# Reading a minibinder's interface with a TfoX N-terminal domain-containing protein

The target is a TfoX N-terminal domain-containing protein from Alphaproteobacteria, and the sequence used may be just one domain of it. The site spans several strands and their neighbouring loops, mixing hydrophobic and polar side chains.

Target sequence: MSEQYKAATALADHYIDQLSDWATVTRCPLFGASALYRGDHIFGMAWHGSLYFKVDDKTRKDYEAANSQTVGHTAGAATDHSLKTYMEVPADVIEDDGKLHEWAETAYLAAVKGGQ

Starting binder, a 93-residue minibinder: KNLPRFLFYIIYQLNGDDNSDYVREALKKPDLTEDEIIEILRRAFQNESPTEYKHNYDFLKDEFSSYSDDDPDAKRILKILERYFDDRERRAQ

Backbone model:
């Protein structure tokens, strides 16, 4: 296990605890990230110190309005080679448990829709 | 654009600094052969337990499927990924 994954795991455990009033969240390794599951559905991941949630065409605009980046986005890059189905959860959302639960719910619903 | 390069760039980003020089150099190429794709997959999955491998496989399958169904590169990569996963499961038996 890499040092990157150990840090991702610690961050995932923090969010699992913060989300515990919303749902039972588990984690599993996803390459160098820690994927967040509700049931059998991945809805987010912890990677490089940030929390990312799954987005769909309906919810992406809320993340874009907050200037959130996709996974793997490199600042100053001419071409976006990032993973577009997950976007960083804004700090003001993370800091408000009610907002975090709402955004986690939309991420979970996006994951269920893509999985069914 | 070269969809296979884009998605393998994501795998490289997620794995962090432990990626080999091979993956980094392969990602610079405009086109990837089947053998190169298989080698990238082998390196991406080399330290995974069977459970972790299945989760990583399911993630990649879902993400490649999220790109256009009309994209022949996405279809090609999905077939290569499925063969790689099947071969690895046989060796684990």
């Amino acid at each position: 296990m890499s040092e990157q994954y150990k840090a991702a795991t610690a961050l995932a455990d923090h969010y699992i605890d913060q989300l515990s009033d919303w749902a039972t969240v588990t984690r599993c390794p996803l390459f160098g990230a820690s994927a967040l599951y509700r049931g059998d559905h991945i809805f987010g991941m912890a990677w490089h110190g940030s929390l990312y949630f799954k987005v769909d065409d309906k919810t992406r605009k809320d993340y874009e309005a907050a200037n959130s980046q996709t996974v793997g986005h490199t600042a100053g890059a001419a071409t976006d080679h990032s993973l577009k189905t997950y976007m960083e959860v804004p700090a003001d959302v993370i800091e408000d448990d009610g907002k975090l639960h709402e955004w986690a719910e939309t991420a979970y619903l996006a994951a269920v829709k893509g999985g069914q | 654009k070269n969809l296979p390069r884009f998605l393998f760039y994501i795998i490289y980003q997620l794995n962090g600094d432990d990626n080999s020089d091979y993956v980094r150099e392969a990602l610079k190429k405009p086109d990837l052969t089947e053998d190169e794709i298989i080698e990238i997959l082998r390196r991406a999955f080399q330290n995974e337990s069977p459970t972790e491998y299945k989760h990583n496989y399911d993630f990649l399958k879902d993400e490649f499927s999220s790109y256009s169904d009309d994209d022949p590169d996405a279809k090609r990569i999905l077939k290569i990924l499925e063969r790689y996963f099947d071969d690895r499961e046989r060796r684990a038996q």

The binder meets the site mainly through helices 1 and 4. All structures and binding effects here are computed predictions, and none has been measured. Each design mutates the working design, meaning the best binder so far, and is compared with it.

## Aromatic side chains at the interface

What does F59H, in the binder's helix 4, do to predicted binding?

Result: The modelled interaction gets weaker, and the starting binder stays. Binder Phe59 lies among the target's Leu30, Met45, Leu83 and Tyr86. The histidine variant cannot be placed reliably, but a smaller, polar ring probably suits this greasy pocket poorly.

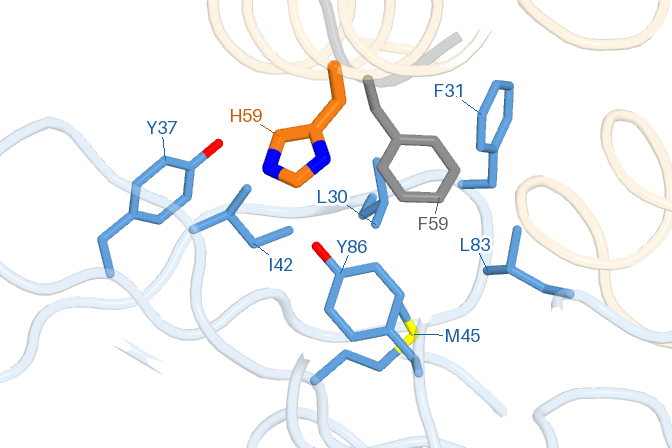
F59H laid onto the earlier pose near target Leu30, Met45, Leu83 and Tyr86, with the old side chain gray, the new one orange and target residues blue. The close-ups each come from a single predicted structure, whose polar contacts are dashed; the discussion ignores those that don't recur across predictions.

How does the binder fare with Y9N in helix 1?

Result: It is predicted to bind more tightly and becomes the working design. Asparagine touches target His81, as tyrosine did. Elsewhere, binder Leu14 reaches target Leu30, binder Glu52 reaches target Cys28, and binder Asp18 hydrogen-bonds to target Ser2. The smaller side chain may let the binder settle closer.

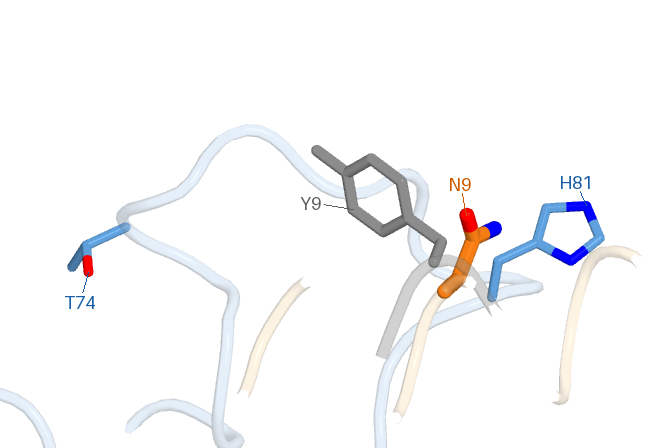
Y9N beside target Thr74 and His81.

What happens when F45L in helix 3 is paired with F59L?

Result: The modelled interaction gets much weaker, so neither is kept. Binder Phe45 rests against target Phe31, while binder Phe59 fills its pocket, now including target Ile42. The variant has no dependable pose. Leucine may be too small at either position, but the pair cannot show which.

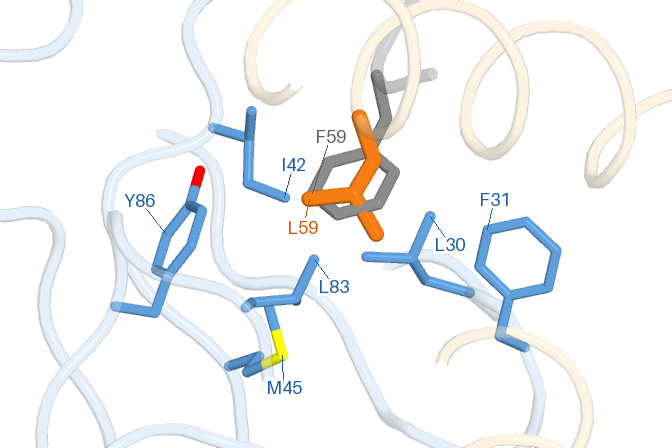
F59L among target Leu30, Ile42, Met45, Leu83 and Tyr86.

## Polar positions on helices 1 and 4

What follows from E63N, which removes a negative charge from helix 4?

Result: Predicted binding is about the same, and the glutamate stays. Binder Glu63 forms a salt bridge with target Lys54 and a hydrogen bond with target Thr85. Asparagine loses the bridge, keeps the hydrogen bond and touches target Leu83, suggesting that the charge is dispensable.

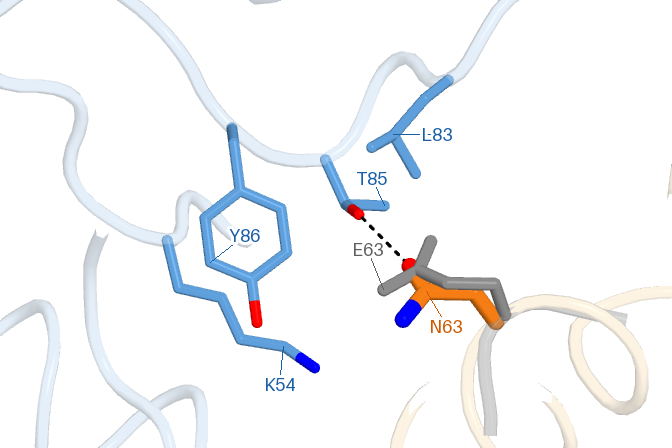
E63N near target Lys54, Leu83 and Thr85.

How do Q13F and N15P, both in helix 1, act together?

Result: They are predicted to weaken binding greatly and are dropped. Binder Gln13 touches target Gly72, and binder Asn15 touches target Phe31. The variant's position is too uncertain to give new contacts. A bulky ring could crowd the interface, or proline could distort the helix.

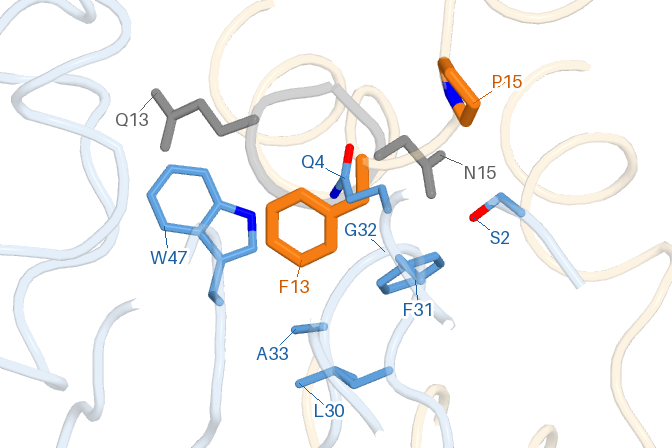
Q13F and N15P laid onto the earlier pose near target Gln4, Phe31, Gly32 and Trp47.

What is the effect of E63R, which reverses the charge at position 63?

Result: It is expected to hurt badly, so the working design stands. No trustworthy pose emerges to replace the glutamate's links to target Lys54 and Thr85. Since neutral asparagine is tolerated, the likely problem is arginine's bulk or its repulsion by that lysine.

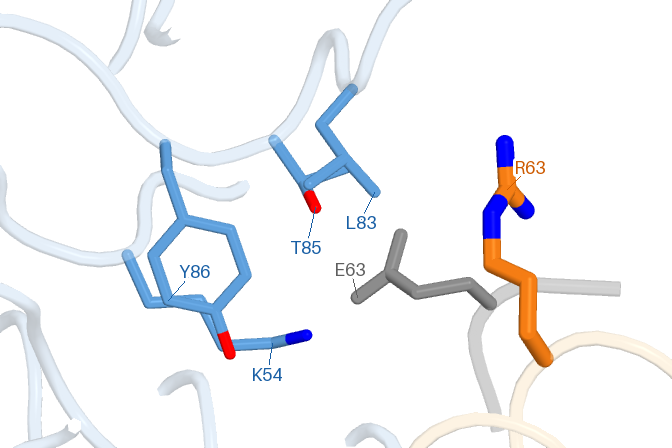
E63R near target Lys54 and Thr85.

## Side chains facing the target's Trp47, Pro29 and Phe31

How does the design respond to Q13L in helix 1 with E52V in helix 4?

Result: The modelled interaction gets stronger, and both mutations are carried forward. Binder Leu13 keeps the glutamine's contact with target Gly72 and adds target Trp47 and Val71. Binder Val52 sits against target Cys28 and Pro29, as glutamate did. Both put nonpolar side chains on largely nonpolar surface, so either could be responsible.

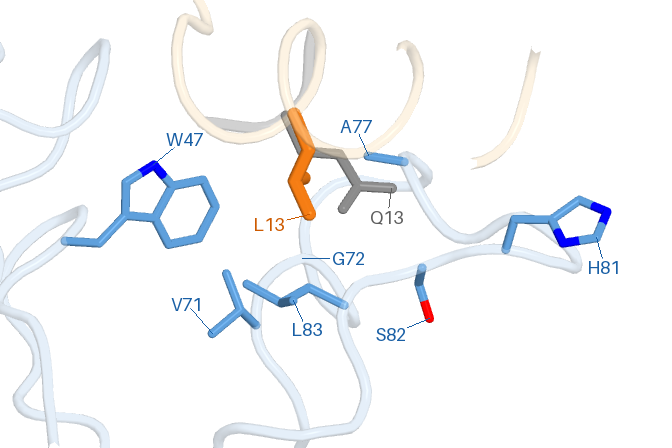
Q13L near target Trp47, Val71 and Gly72.

What do two phenylalanines in helix 4, V52F and L60F, bring?

Result: This design is predicted to bind far more weakly and is set aside. Position 52 moves from target Cys28 and Pro29 to Leu30 and Phe31, while position 60 still meets target Phe31. New polar contacts form, but binder Phe59 loses target Met45 and binder Glu63 loses its salt bridge. The added bulk may displace helix 4.

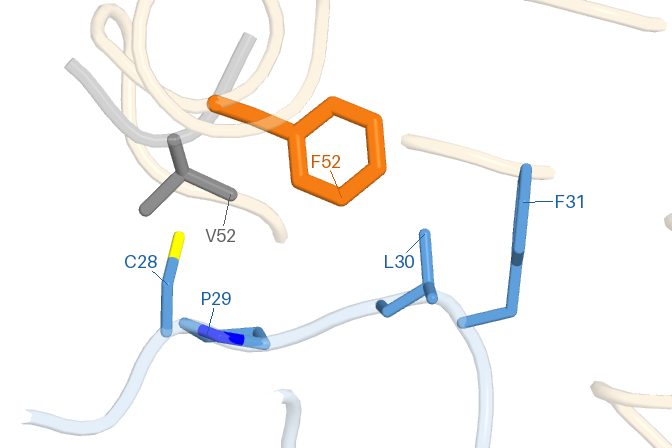
V52F near target Cys28, Pro29, Leu30 and Phe31.

## Helix 1 and its surroundings

What comes of K1S, at the binder's N-terminus, with F8Y in helix 1?

Result: The pair is predicted to strengthen binding and joins the working design. Binder Lys1 only grazes target His81, and serine has no lasting contact. Binder Tyr8 leans on His81, where phenylalanine had no stable partner, and binder Leu13 gains target Leu83. The tyrosine is a plausible contributor, though it is not tested alone.

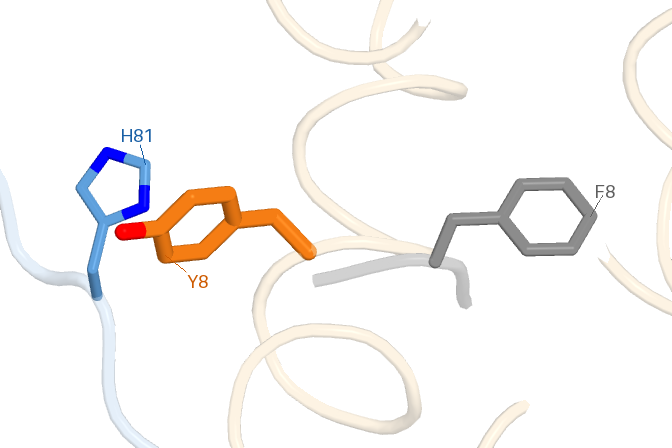
F8Y beside target His81.

What does N15P do by itself, at the end of helix 1?

Result: The modelled interaction gets much weaker, and asparagine is retained. Binder Asn15 touches target Phe31 and makes a backbone hydrogen bond to target Gln4. Proline meets target Phe31 and Gly32 but loses that bond. Binder Ile11 also leaves target Phe31, and binder Leu13 leaves target Val71, suggesting that proline's rigid backbone reseats the helix.

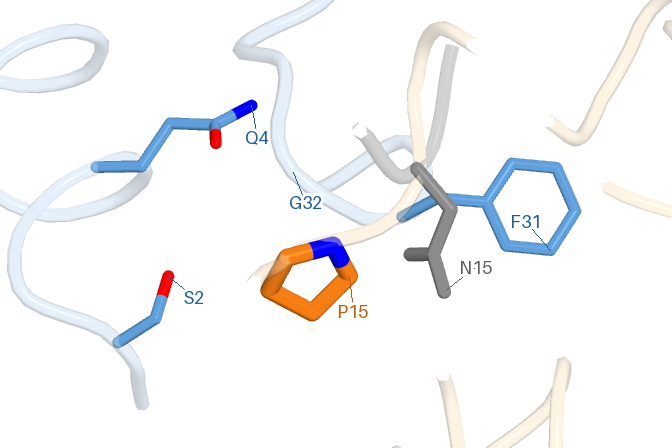
N15P near target Gln4, Phe31 and Gly32, with the old binder laid onto the new pose.

How do R5D in helix 1 and Y84F in helix 5 affect the design?

Result: Together they are expected to hurt, and neither is adopted. Binder Arg5 and Tyr84 have no persistent target contacts. The new aspartate just brushes target His81, and the phenylalanine stays clear. Binder Leu13 loses target Leu83, but these small changes do not clearly explain the outcome.

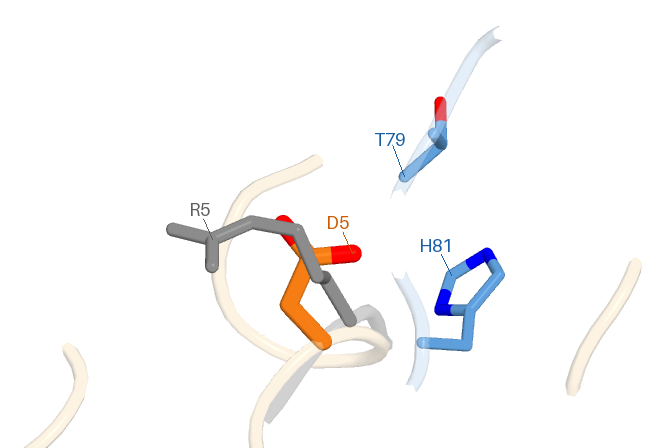
R5D near target Thr79 and His81.

What happens when Y12K, also in helix 1, accompanies N15P?

Result: The binder is predicted to bind much more weakly, so both are discarded. Binder Tyr12 has no regular partner, whereas lysine touches target His81 and hydrogen-bonds to the backbone of target Gly72. Binder Pro15 again lacks the bond to target Gln4, and binder Leu13 shifts from target Val71 and Gly72 toward Leu30 and Phe31. Proline alone is already costly, leaving the lysine's share unclear.

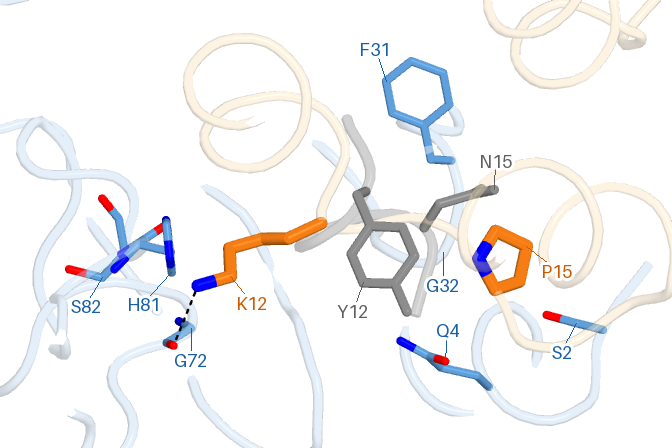
N15P and Y12K near target Gln4, Gly32, Gly72 and His81.

How does N9V, a swap between side chains of similar size, turn out?

Result: It is predicted to weaken binding sharply and is not kept. In the working design, binder Asn9 now hydrogen-bonds to target His81 and the backbone of target Asp80. Valine's side chain cannot do so and only skims His81. Binder Ile11 and Leu13 also lose contacts, so the amide probably helps position helix 1.

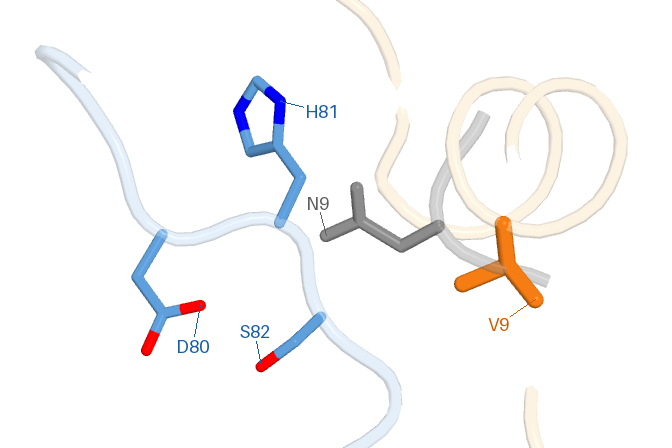
N9V near target Asp80, His81 and Ser82.

## Across the face of helices 1, 3 and 4

What does the larger side chain of A44I do in helix 3?

Result: The modelled interaction is essentially unchanged, and alanine stays. Both side chains touch target Phe31, and binder Leu14 gains target Met45. This spot appears to accept extra hydrophobic bulk without rewarding it.

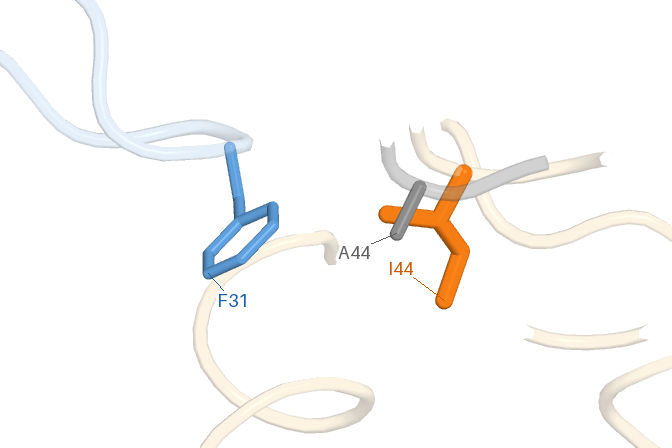
A44I beside target Phe31.

How does the binder fare with Y12K plus H55K in helix 4?

Result: The modelled interaction gets far weaker, and the working design stands. Binder Lys55 lies against target Cys28 and Tyr37, as histidine did, and position 12 has no consistent contact before or after. Binder Leu13 loses target Val71, Ser82 and Leu83, but this pair alone cannot show which lysine is the cause.

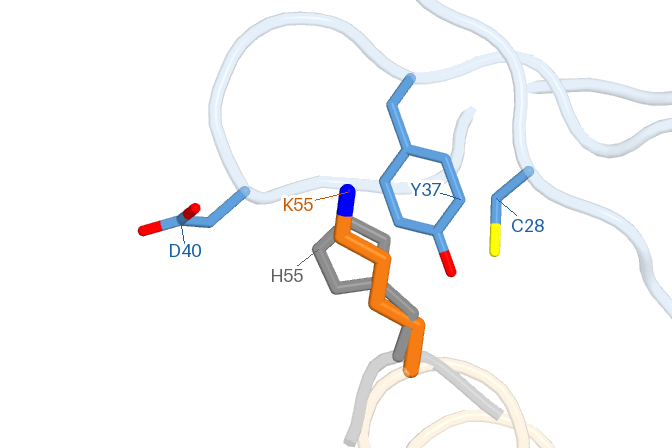
H55K near target Cys28, Tyr37 and Asp40.

What is the outcome of N9Y, restoring the original tyrosine, together with L13M?

Result: The pair is expected to hurt greatly and is dropped. Binder Tyr9 trades the hydrogen bonds at target Asp80 and His81 for contact with target Val71 and Leu83. Of the leucine's broad patch, binder Met13 keeps only target Val71. The whole binder shifts, perhaps because the ring intrudes on space that leucine occupied.

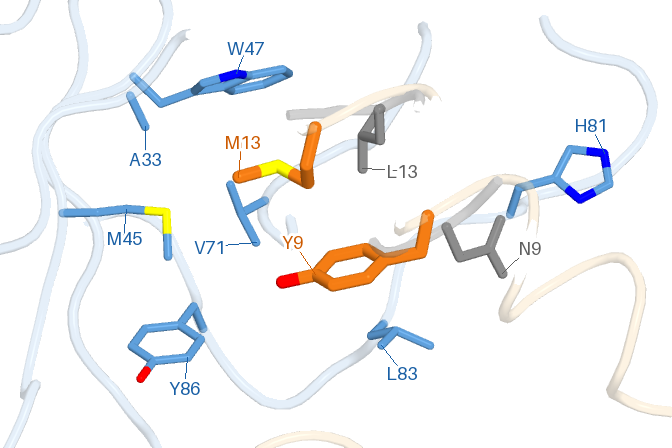
L13M and N9Y near target Trp47, Val71, His81 and Leu83.

What does Y12K do without a second mutation?

Result: It is predicted to weaken binding severely, so tyrosine remains. Neither side chain holds a target contact, yet binder Ile11 loses target Phe31, and binder Leu13 loses target Val71 and Ser82. The effect seems indirect, with tyrosine perhaps supporting helix 1. This mutation could suffice to explain the loss seen alongside H55K.

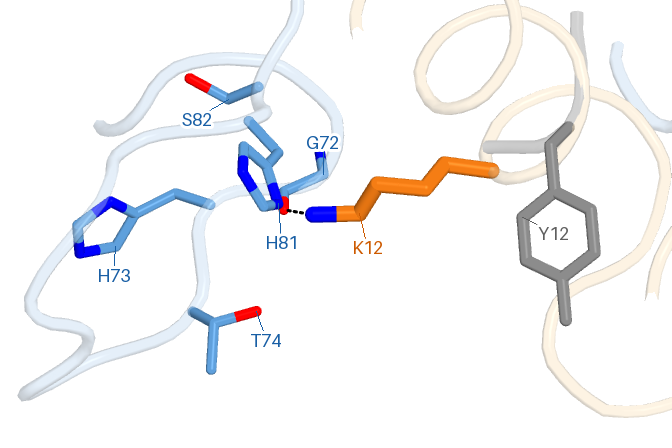
Y12K near target Gly72, His81 and Ser82.

What happens when N15P is combined with H55R?

Result: The modelled interaction gets weaker, and neither is carried forward. Binder Arg55 keeps the histidine's contacts with target Cys28 and Tyr37. Binder Pro15 touches target Gly32 but loses Gln4 and Phe31, and binder Ile11 and Leu13 lose contacts again. The predicted loss is milder than with proline alone, for reasons the contacts leave unclear.

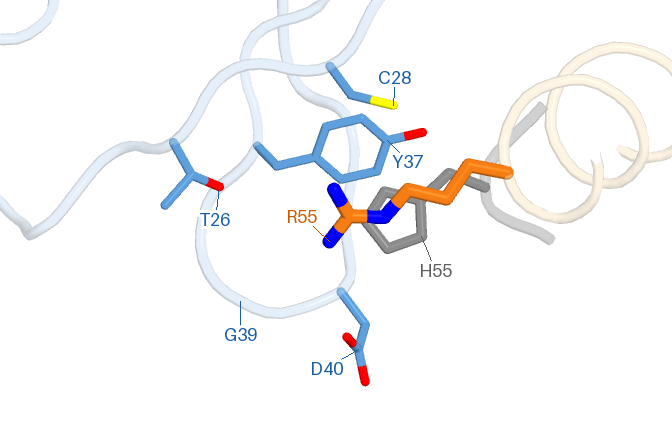
H55R near target Cys28, Tyr37 and Asp40.

## What this target wants from a binder

The best design carries K1S, F8Y, Y9N, Q13L and E52V. It is predicted to bind far more tightly than the starting binder, with a confidently modelled interface.

Final sequence: SNLPRFLYNIIYLLNGDDNSDYVREALKKPDLTEDEIIEILRRAFQNESPTVYKHNYDFLKDEFSSYSDDDPDAKRILKILERYFDDRERRAQ

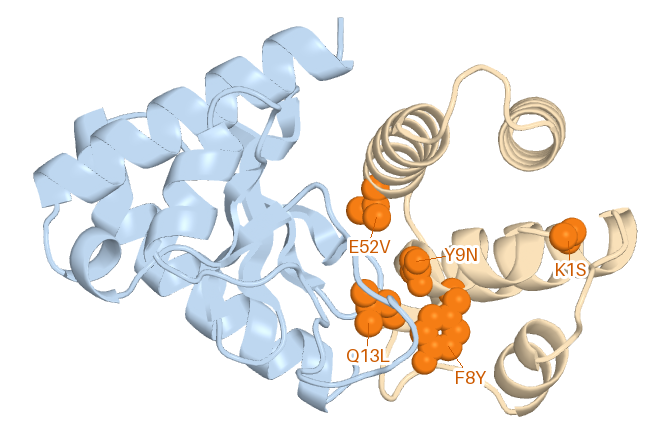
The final complex, with the target pale blue, the binder pale orange and side chains that differ from the start as orange spheres.

The predictions favor a hydrophobic centre. Binder Phe59 fills the pocket of target Leu30, Ile42, Met45 and Tyr86, binder Leu13 and Leu14 cover target Trp47 and Leu83, and binder Ile11, Ala44 and Leu60 gather around target Phe31. Binder Val52 offers a compact nonpolar side chain to target Cys28 and Pro29, although, like Leu13 and Tyr8, it is adopted only as part of a pair.

At the edges, they favor a small hydrogen-bonding side chain at binder position 9, facing target Asp80 and His81, with Tyr8 alongside. They also favor keeping binder Asn15, whose backbone reaches target Gln4, and binder Tyr12, despite its lack of direct contacts. Binder position 63 accepts glutamate or asparagine, both of which hydrogen-bond to target Thr85.

The predictions argue against histidine at binder position 59, arginine at 63, valine or tyrosine at 9, lysine at 12, proline at 15, and phenylalanines at 52 and 60 together. Many of the large predicted losses pull binder Ile11 off target Phe31 and binder Leu13 off target Val71, so mutations that preserve the seating of helix 1 look the most promising.